The target is an amino acid transporter from a Phycisphaerae bacterium, possibly just one domain of it.

Target sequence: MDFSDFQPALFAATVMNAFEPPWCIAGGWAIDLWLGRLTRNHADVEVAIFREDQITLRDFLHDWTFRAIAADGTPRVLRDRQLLMLPVHELQARNRQGREIEFLLNECDTVDWIYRRDARIRWPRDAWTVRGAFGVPVLVPHLVLLYKSKSPRPQDELDFRTAVPELAPELRRWLAEALRLANVHHPWLQQLI

The site centres on a helical stretch near the target's N-terminus, together with neighbouring loops and strands. The binder is a helical miniprotein of 63 residues.

Starting binder: MEELTEEEEEELEELLRELAKLIKSKRFDVDKIDEILDELMKFSSEAEDKIESFFEKVFSKRR

Here is the predicted structure of the unmutated complex.
């Protein structure tokens, strides 16, 4: 493991260490932290929190500028205490020096993490993260892959190919069942068994 | 494996000590944390184990 390879993710994790509610690194950085090596170049760091904690987040990072990402992909500056509701689930946060963290608002109830695209797909809330390289909490890889499965870009296909051999068989089966609920013909199903 | 000079070792330990103080501060200074992380990149090849151990301690305290 090389500190310089993971510096962007370590910055985000160091910032978030003092945030009291649950959080984790998500997206492609989560896959590489879980594997303990860089598999590709990554864009901005993604951090997942639960939607219920969005105001706590903005109070925590009160010196940062927040923008919500509308459905058409355009950022909009948030007004004081504006509460974001579905379908909005992305917040961009930028500090004075231009560092950005993309926050992903995840859904849950008292016991489960809930997939925003299909509420039948759930995972225990208290087990939604695992420790990656440097001890960084990351979104469990099968949930990362679930998010990437919707309309996979080339980098999402690479993340799938790289991560699946390392997934426990029970997690591969879980992911296959989740994909079948959304699309019985999902191309990844052939590779999960 | 190349060793750090005594001066480099002292500089590394001072950076990590300063970072630990910032992480625990109620007046959380994110810009200073960013600056220290950039400085730590100078040492990554020679001090990888020490830097890794520091972060594992930091994140294990969250539980």
């Amino acid at each position: 493991m090389d500190f310089s390879d993971f510096q962007p993710a370590l910055f985000a994790a160091t910032v978030m260490n003092a945030f009291e509610p649950p959080w984790c690194i998500a997206g492609g950085w989560a896959i590489d932290l879980w594997l303990g090596r860089l598999t590709r170049n990554h864009a901005d760091v993604e951090v997942a929190i639960f939607r219920e904690d969005q105001i706590t987040l903005r109070d925590f990072l009160h010196d940062w500028t927040f923008r919500a990402i509308a459905a058409d992909g355009t950022p909009r500056v948030l007004r004081d205490r504006q509460l974001l509701m579905l379908p909005v689930h992305e917040l961009q946060a930028r500090n004075r020096q231009g560092r950005e963290i993309e926050f992903l608002l995840n859904e849950c109830d008292t016991v489960d993490w809930i997939y925003r695209r299909d509420a039948r797909i759930r995972w225990p809330r208290d087990a939604w993260t695992v420790r990656g390289a440097f001890g960084v909490p990351v979104l469990v890889p099968h949930l990362v892959l679930l998010y990437k499965s919707k309309s996979p870009r080339p980098q999402d296909e690479l993340d799938f190919r790289t991560a699946v051999p390392e997934l426990a068989p029970e997690l591969r089966r879980w992911l296959a069942e989740a994909l079948r609920l959304a699309n019985v013909h999902h191309p990844w199903l052939q590779q999960l068994i | 494996m190349e060793e750090l000079t005594e001066e480099e070792e002292e500089e590394l330990e001072e950076l990590l000590r300063e970072l630990a103080k910032l992480i625990k501060s109620k007046r959380f200074d994110v810009d200073k944390i960013d600056e220290i992380l950039d400085e730590l990149m100078k040492f990554s090849s020679e001090a990888e184990d020490k830097i890794e151990s520091f972060f594992e301690k930091v994140f294990s305290k969250r539980r």

Target residues F3, L10, F11, V15, F60, W64 and F134 give the site a hydrophobic surface, while Q7, T14, N17, N95, Q97 and R99 offer polar groups. All structures and binding effects here are computed, not measured. Each mutant makes a substitution in the binder and is compared with the reference, the best design so far.

## R62L

Binder loop residue R62 hydrogen-bonds to the backbone of target F19 and P21 and rests against W23. What happens with leucine?

Predicted binding is unchanged, so arginine stays. Leucine touches target N17, W23 and P137, and this packing may offset the lost hydrogen bonds.

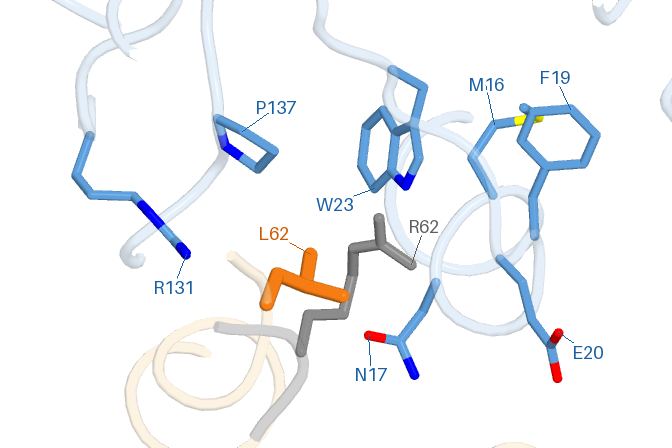
R62L near target N17, F19, W23 and P137, with the old side chain gray, the new one orange and target residues blue. Each close-up shows one of several predicted models, with close polar atoms joined by dashes; some don't hold up in repeat predictions, and the text doesn't count them.

## M41A

M41, in binder helix 2, lies against target F3, S4 and Q7. How does the much shorter alanine fare?

It brings a predicted gain and becomes the reference. A41 touches only target F3, while binder L37 now reaches target Q7 and binder D34 loses its packing against target R99. Less bulk may let the helix settle more comfortably.

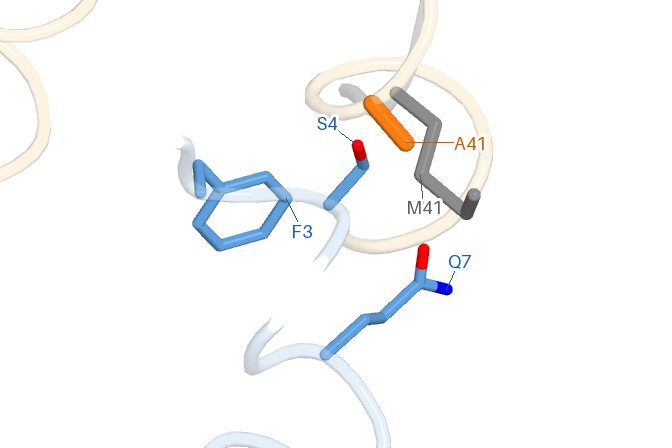
M41A beside target F3, S4 and Q7.

## L37K

L37, in binder helix 2, sits among target F3, Q7 and F11. What does lysine do there?

The result is a large predicted loss, and leucine stays. The mutant cannot be placed reliably on the target, so its contacts are unknown. Burying a charge between aromatic rings is a likely cost.

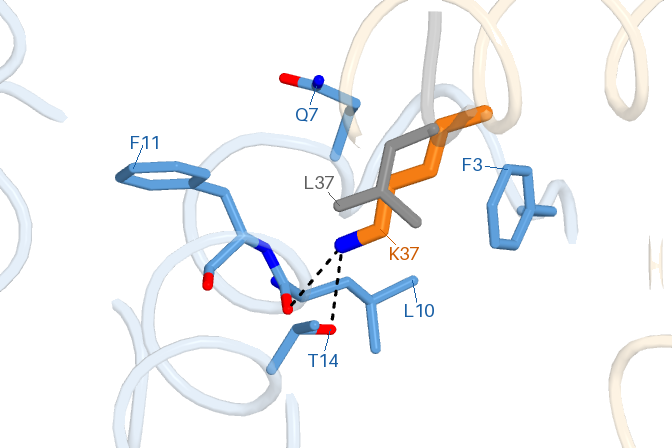
L37K with target F3, Q7 and F11.

## V58L

V58, in binder helix 3, only grazes target N17. Does the longer leucine make a difference?

Predicted binding holds level, and valine is retained. Leucine makes fuller contact with target N17, but a hydrocarbon against a polar amide probably earns little.

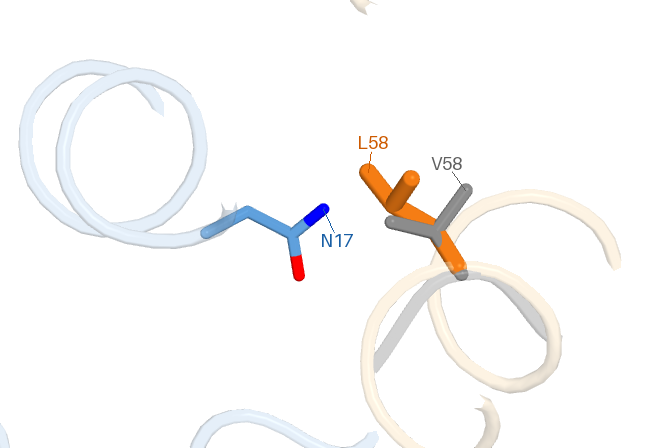
V58L next to target N17.

## E52R

E52, in binder helix 3, leans on target M1 and F134. What follows from reversing its charge?

Arginine is expected to help, and it joins M41A in the reference. It touches the same residues, so the contacts do not explain the gain. A positive charge may suit the surroundings of target D2.

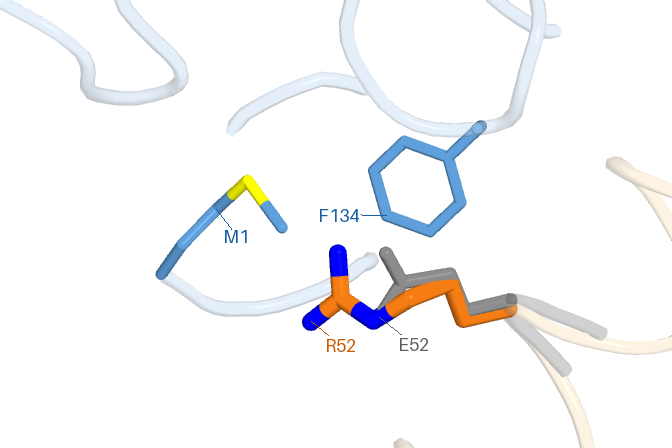
E52R with target M1 and F134.

## F55L

F55, in binder helix 3, meets target F3, L10 and F134. How does leucine compare?

Predicted binding is reduced, so phenylalanine remains. Leucine keeps the same partners but may fill the space less well. Elsewhere, binder I23 and K26 gain contacts with target N17 and E20, respectively, while binder D31 and R62 lose hydrogen bonds.

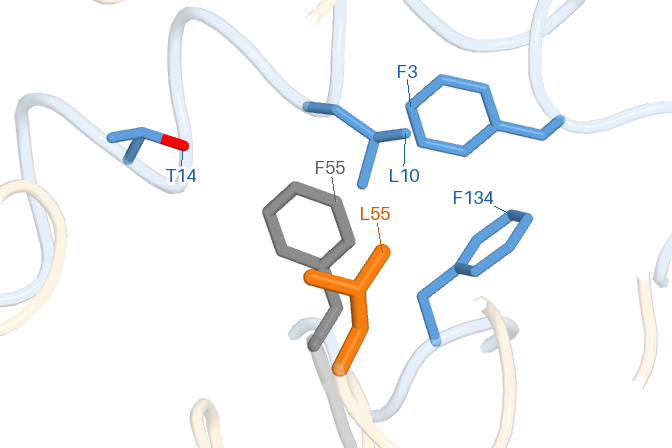
F55L among target F3, L10 and F134.

## R63M

The binder's C-terminal R63 hydrogen-bonds to the backbone of target E20 and touches P22. What if it becomes methionine?

No change in binding is predicted, and the reference stands. Methionine lies against target R131 and P137 instead, suggesting an adaptable tail that trades one contact for another.

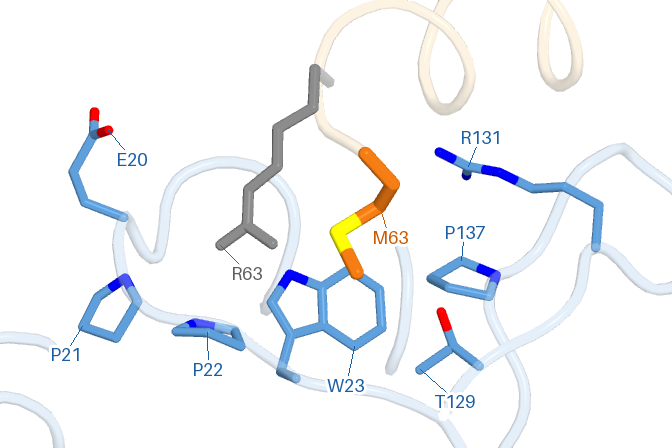
R63M near target E20, P22, R131 and P137.

## L37Q

Binder L37 contacts target F3, Q7 and F11. How does polar but uncharged glutamine behave here?

It is expected to hurt and is not kept. Glutamine preserves those contacts and adds a hydrogen bond to target T14, which probably fails to repay the cost of burying an amide.

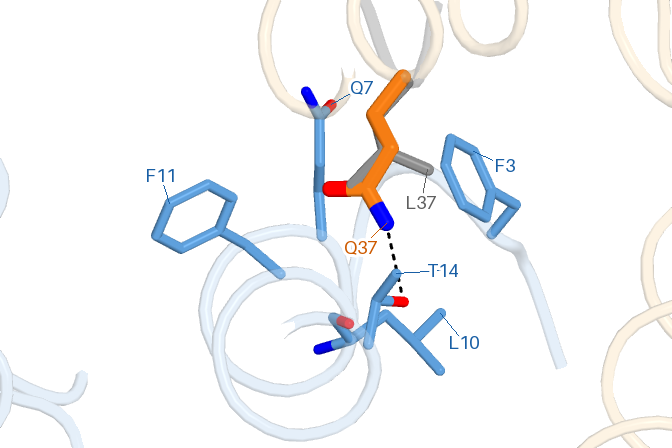
L37Q with target F3, Q7, F11 and T14.

## L37W

What if the same leucine, against target F3, Q7 and F11, gives way to tryptophan?

The outcome is a predicted loss, leaving leucine in place. Tryptophan touches target F3, L10, F11 and T14. Binder D34 and D38 gain contacts, but binder V30 loses target F11 and binder D31 loses target Q97. The large ring may displace helix 2, so size seems to matter alongside hydrophobicity.

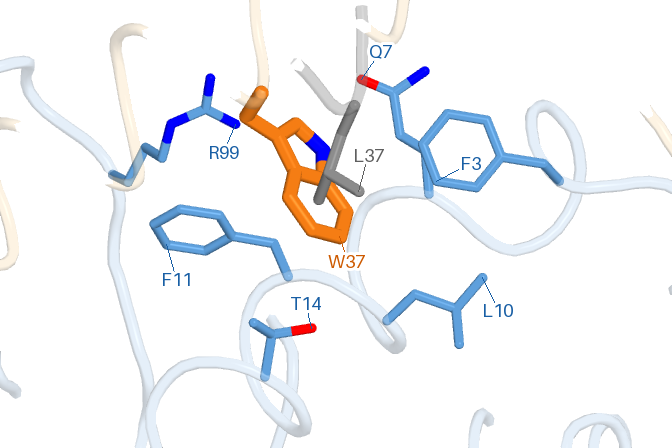
L37W among target F3, L10, F11 and T14.

## V30S

V30, early in binder helix 2, nestles against target F11, V15 and W64. What is the effect of a small, polar serine?

Predicted binding is improved, and V30S is carried forward. Serine still touches target F11 and W64 and hydrogen-bonds to N95. Binder D31 also shifts its hydrogen bond from target Q97 to N95. A hydroxyl plausibly suits this border between hydrophobic and polar surface.

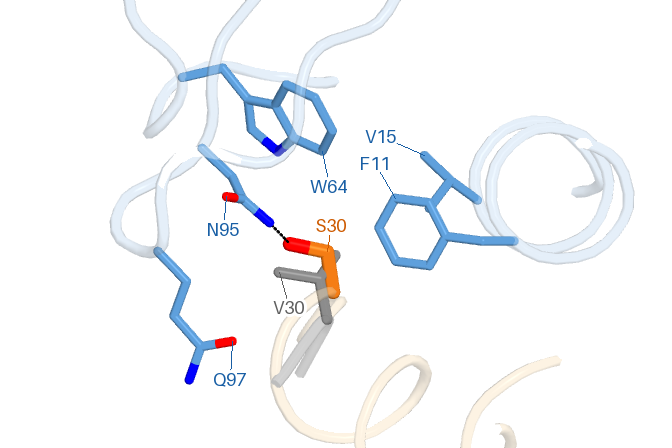
V30S near target F11, V15, W64 and N95.

## F28V

In the reference, binder loop residue F28 touches target V15. What comes of exchanging its ring for valine?

This mutant shows a predicted gain and becomes the reference. Valine contacts target V15, F60 and L61, although binder D31 loses its bonds to target N95 and R96. The compact side chain probably fits this hydrophobic patch more closely.

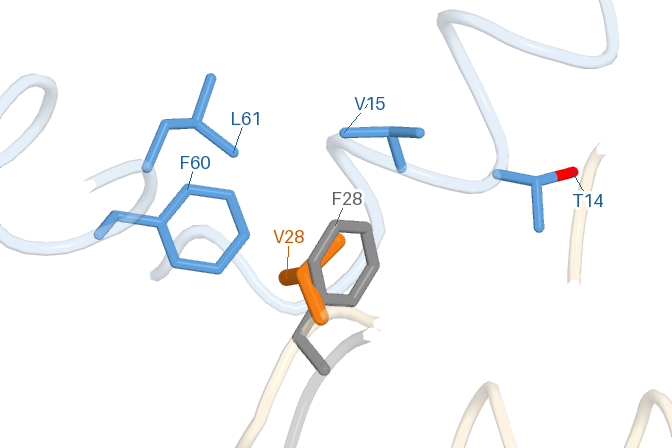
F28V with target V15, F60 and L61.

## E3K

E3, in the binder's N-terminal loop, has no lasting contact with the target. Does a switch to lysine matter?

Predicted binding stays about the same, and E3 is retained. Lysine also finds no steady partner, as befits a position away from the interface. Binder R52 loses a hydrogen bond to the backbone of target M1, at no evident cost.

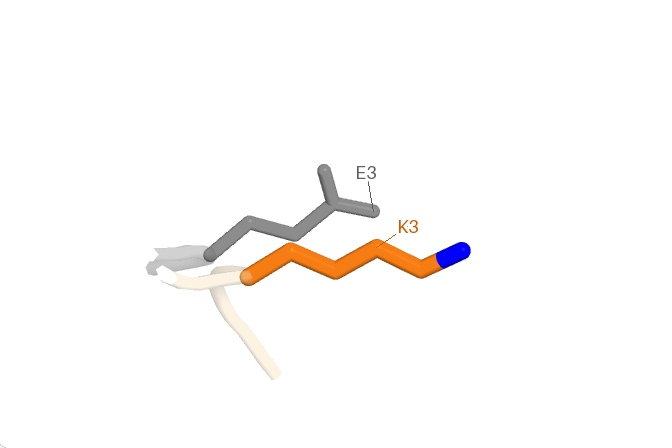
E3K, with no target residue close enough to draw.

## D31E

D31, in binder helix 2, now touches only target Q97. What does the extra reach of glutamate do?

The substitution is predicted to be neutral and is not adopted. Glutamate adds a salt bridge to target R96 and a hydrogen bond to Q97. Competition from water may leave these bonds with little net value.

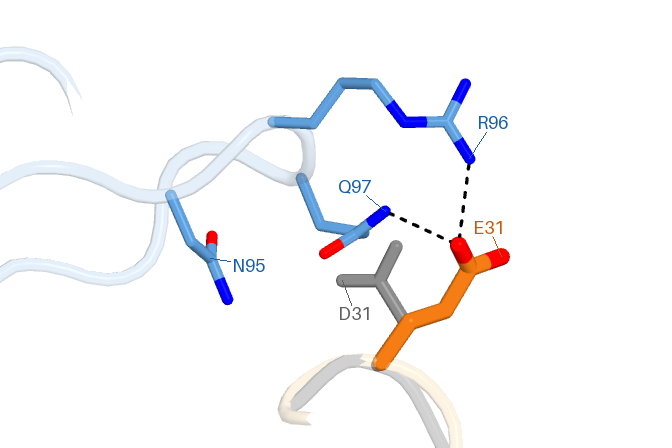
D31E beside target N95, R96 and Q97.

## S25G

Binder loop residue S25 just brushes target A18. What happens when glycine removes the side chain?

Binding is expected to stay level, so serine remains. Glycine makes no stable target contact, and the original touch probably contributes little.

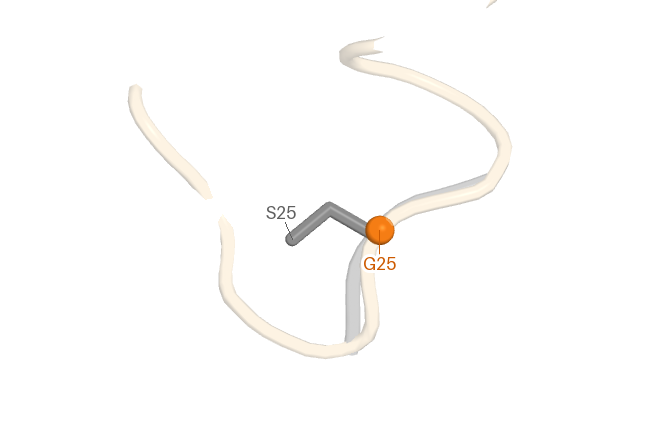
S25G, with no target residue within drawing range.

## D34E

D34, in binder helix 2, lies against target F11 and R99, forming a salt bridge with the latter. How does glutamate compare?

There is neither a predicted gain nor a loss, and aspartate stays. Glutamate makes the same contacts, perhaps because the flexible arginine accommodates either length.

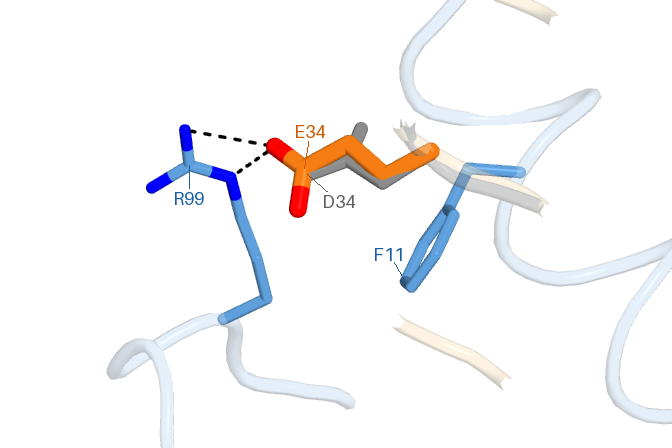
D34E with target F11 and R99.

## E48T

E48, in binder helix 3, touches target D2 and F3 and hydrogen-bonds to the F3 backbone, with its negative charge close to that of D2. What does uncharged threonine change?

Predicted binding is unchanged, and the reference stands. Threonine keeps only the hydrogen bond, while binder R52 loses its bond to the backbone of target M1. Relief from repulsion may balance the lost contacts.

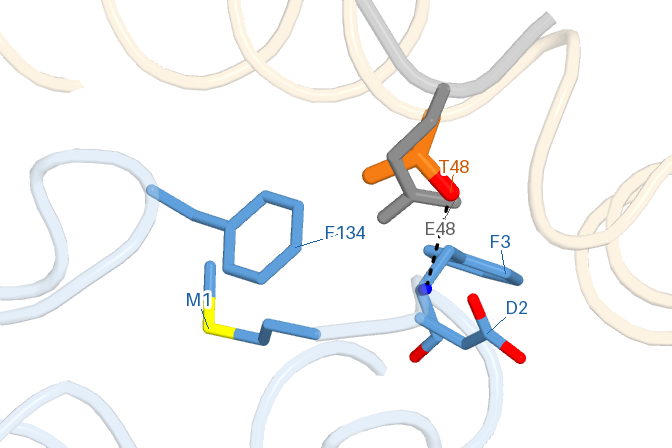
E48T near target M1, D2 and F3.

## The resulting design

The best design is F28V+V30S+M41A+E52R, with a large predicted gain over the start and a confidently modelled interface.

Final binder: MEELTEEEEEELEELLRELAKLIKSKRVDSDKIDEILDELAKFSSEAEDKIRSFFEKVFSKRR

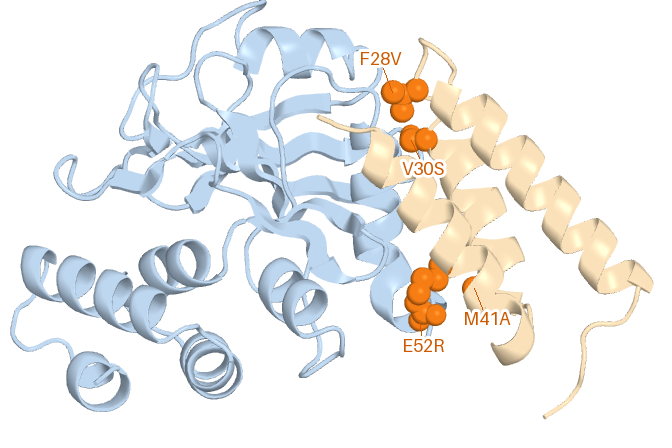
The final complex, with the target pale blue, the binder pale orange and side chains that differ from the start as orange spheres.

## What this target wants

The predictions favor a hydrophobic core in which binder I33, L37, L40, I51 and F55 cover target F3, L10, F11 and T14, with binder F59 extending toward target A13 and V136. Of these positions, only 37 and 55 are tested: leucine is preferred at 37 and phenylalanine at 55.

Around that core, they favor small side chains: alanine at 41, a hydrophobic valine at 28, and a serine at 30 that can hydrogen-bond to target N95. Arginine is preferred over glutamate at 52, near the target's N-terminus, and either acidic residue serves at 34, opposite target R99.

They argue against charge, polarity or extra bulk at 37, and against trading the ring at 55 for leucine. The substitutions tried at the binder's ends, and the added polar bonds at 31, bring no predicted gain.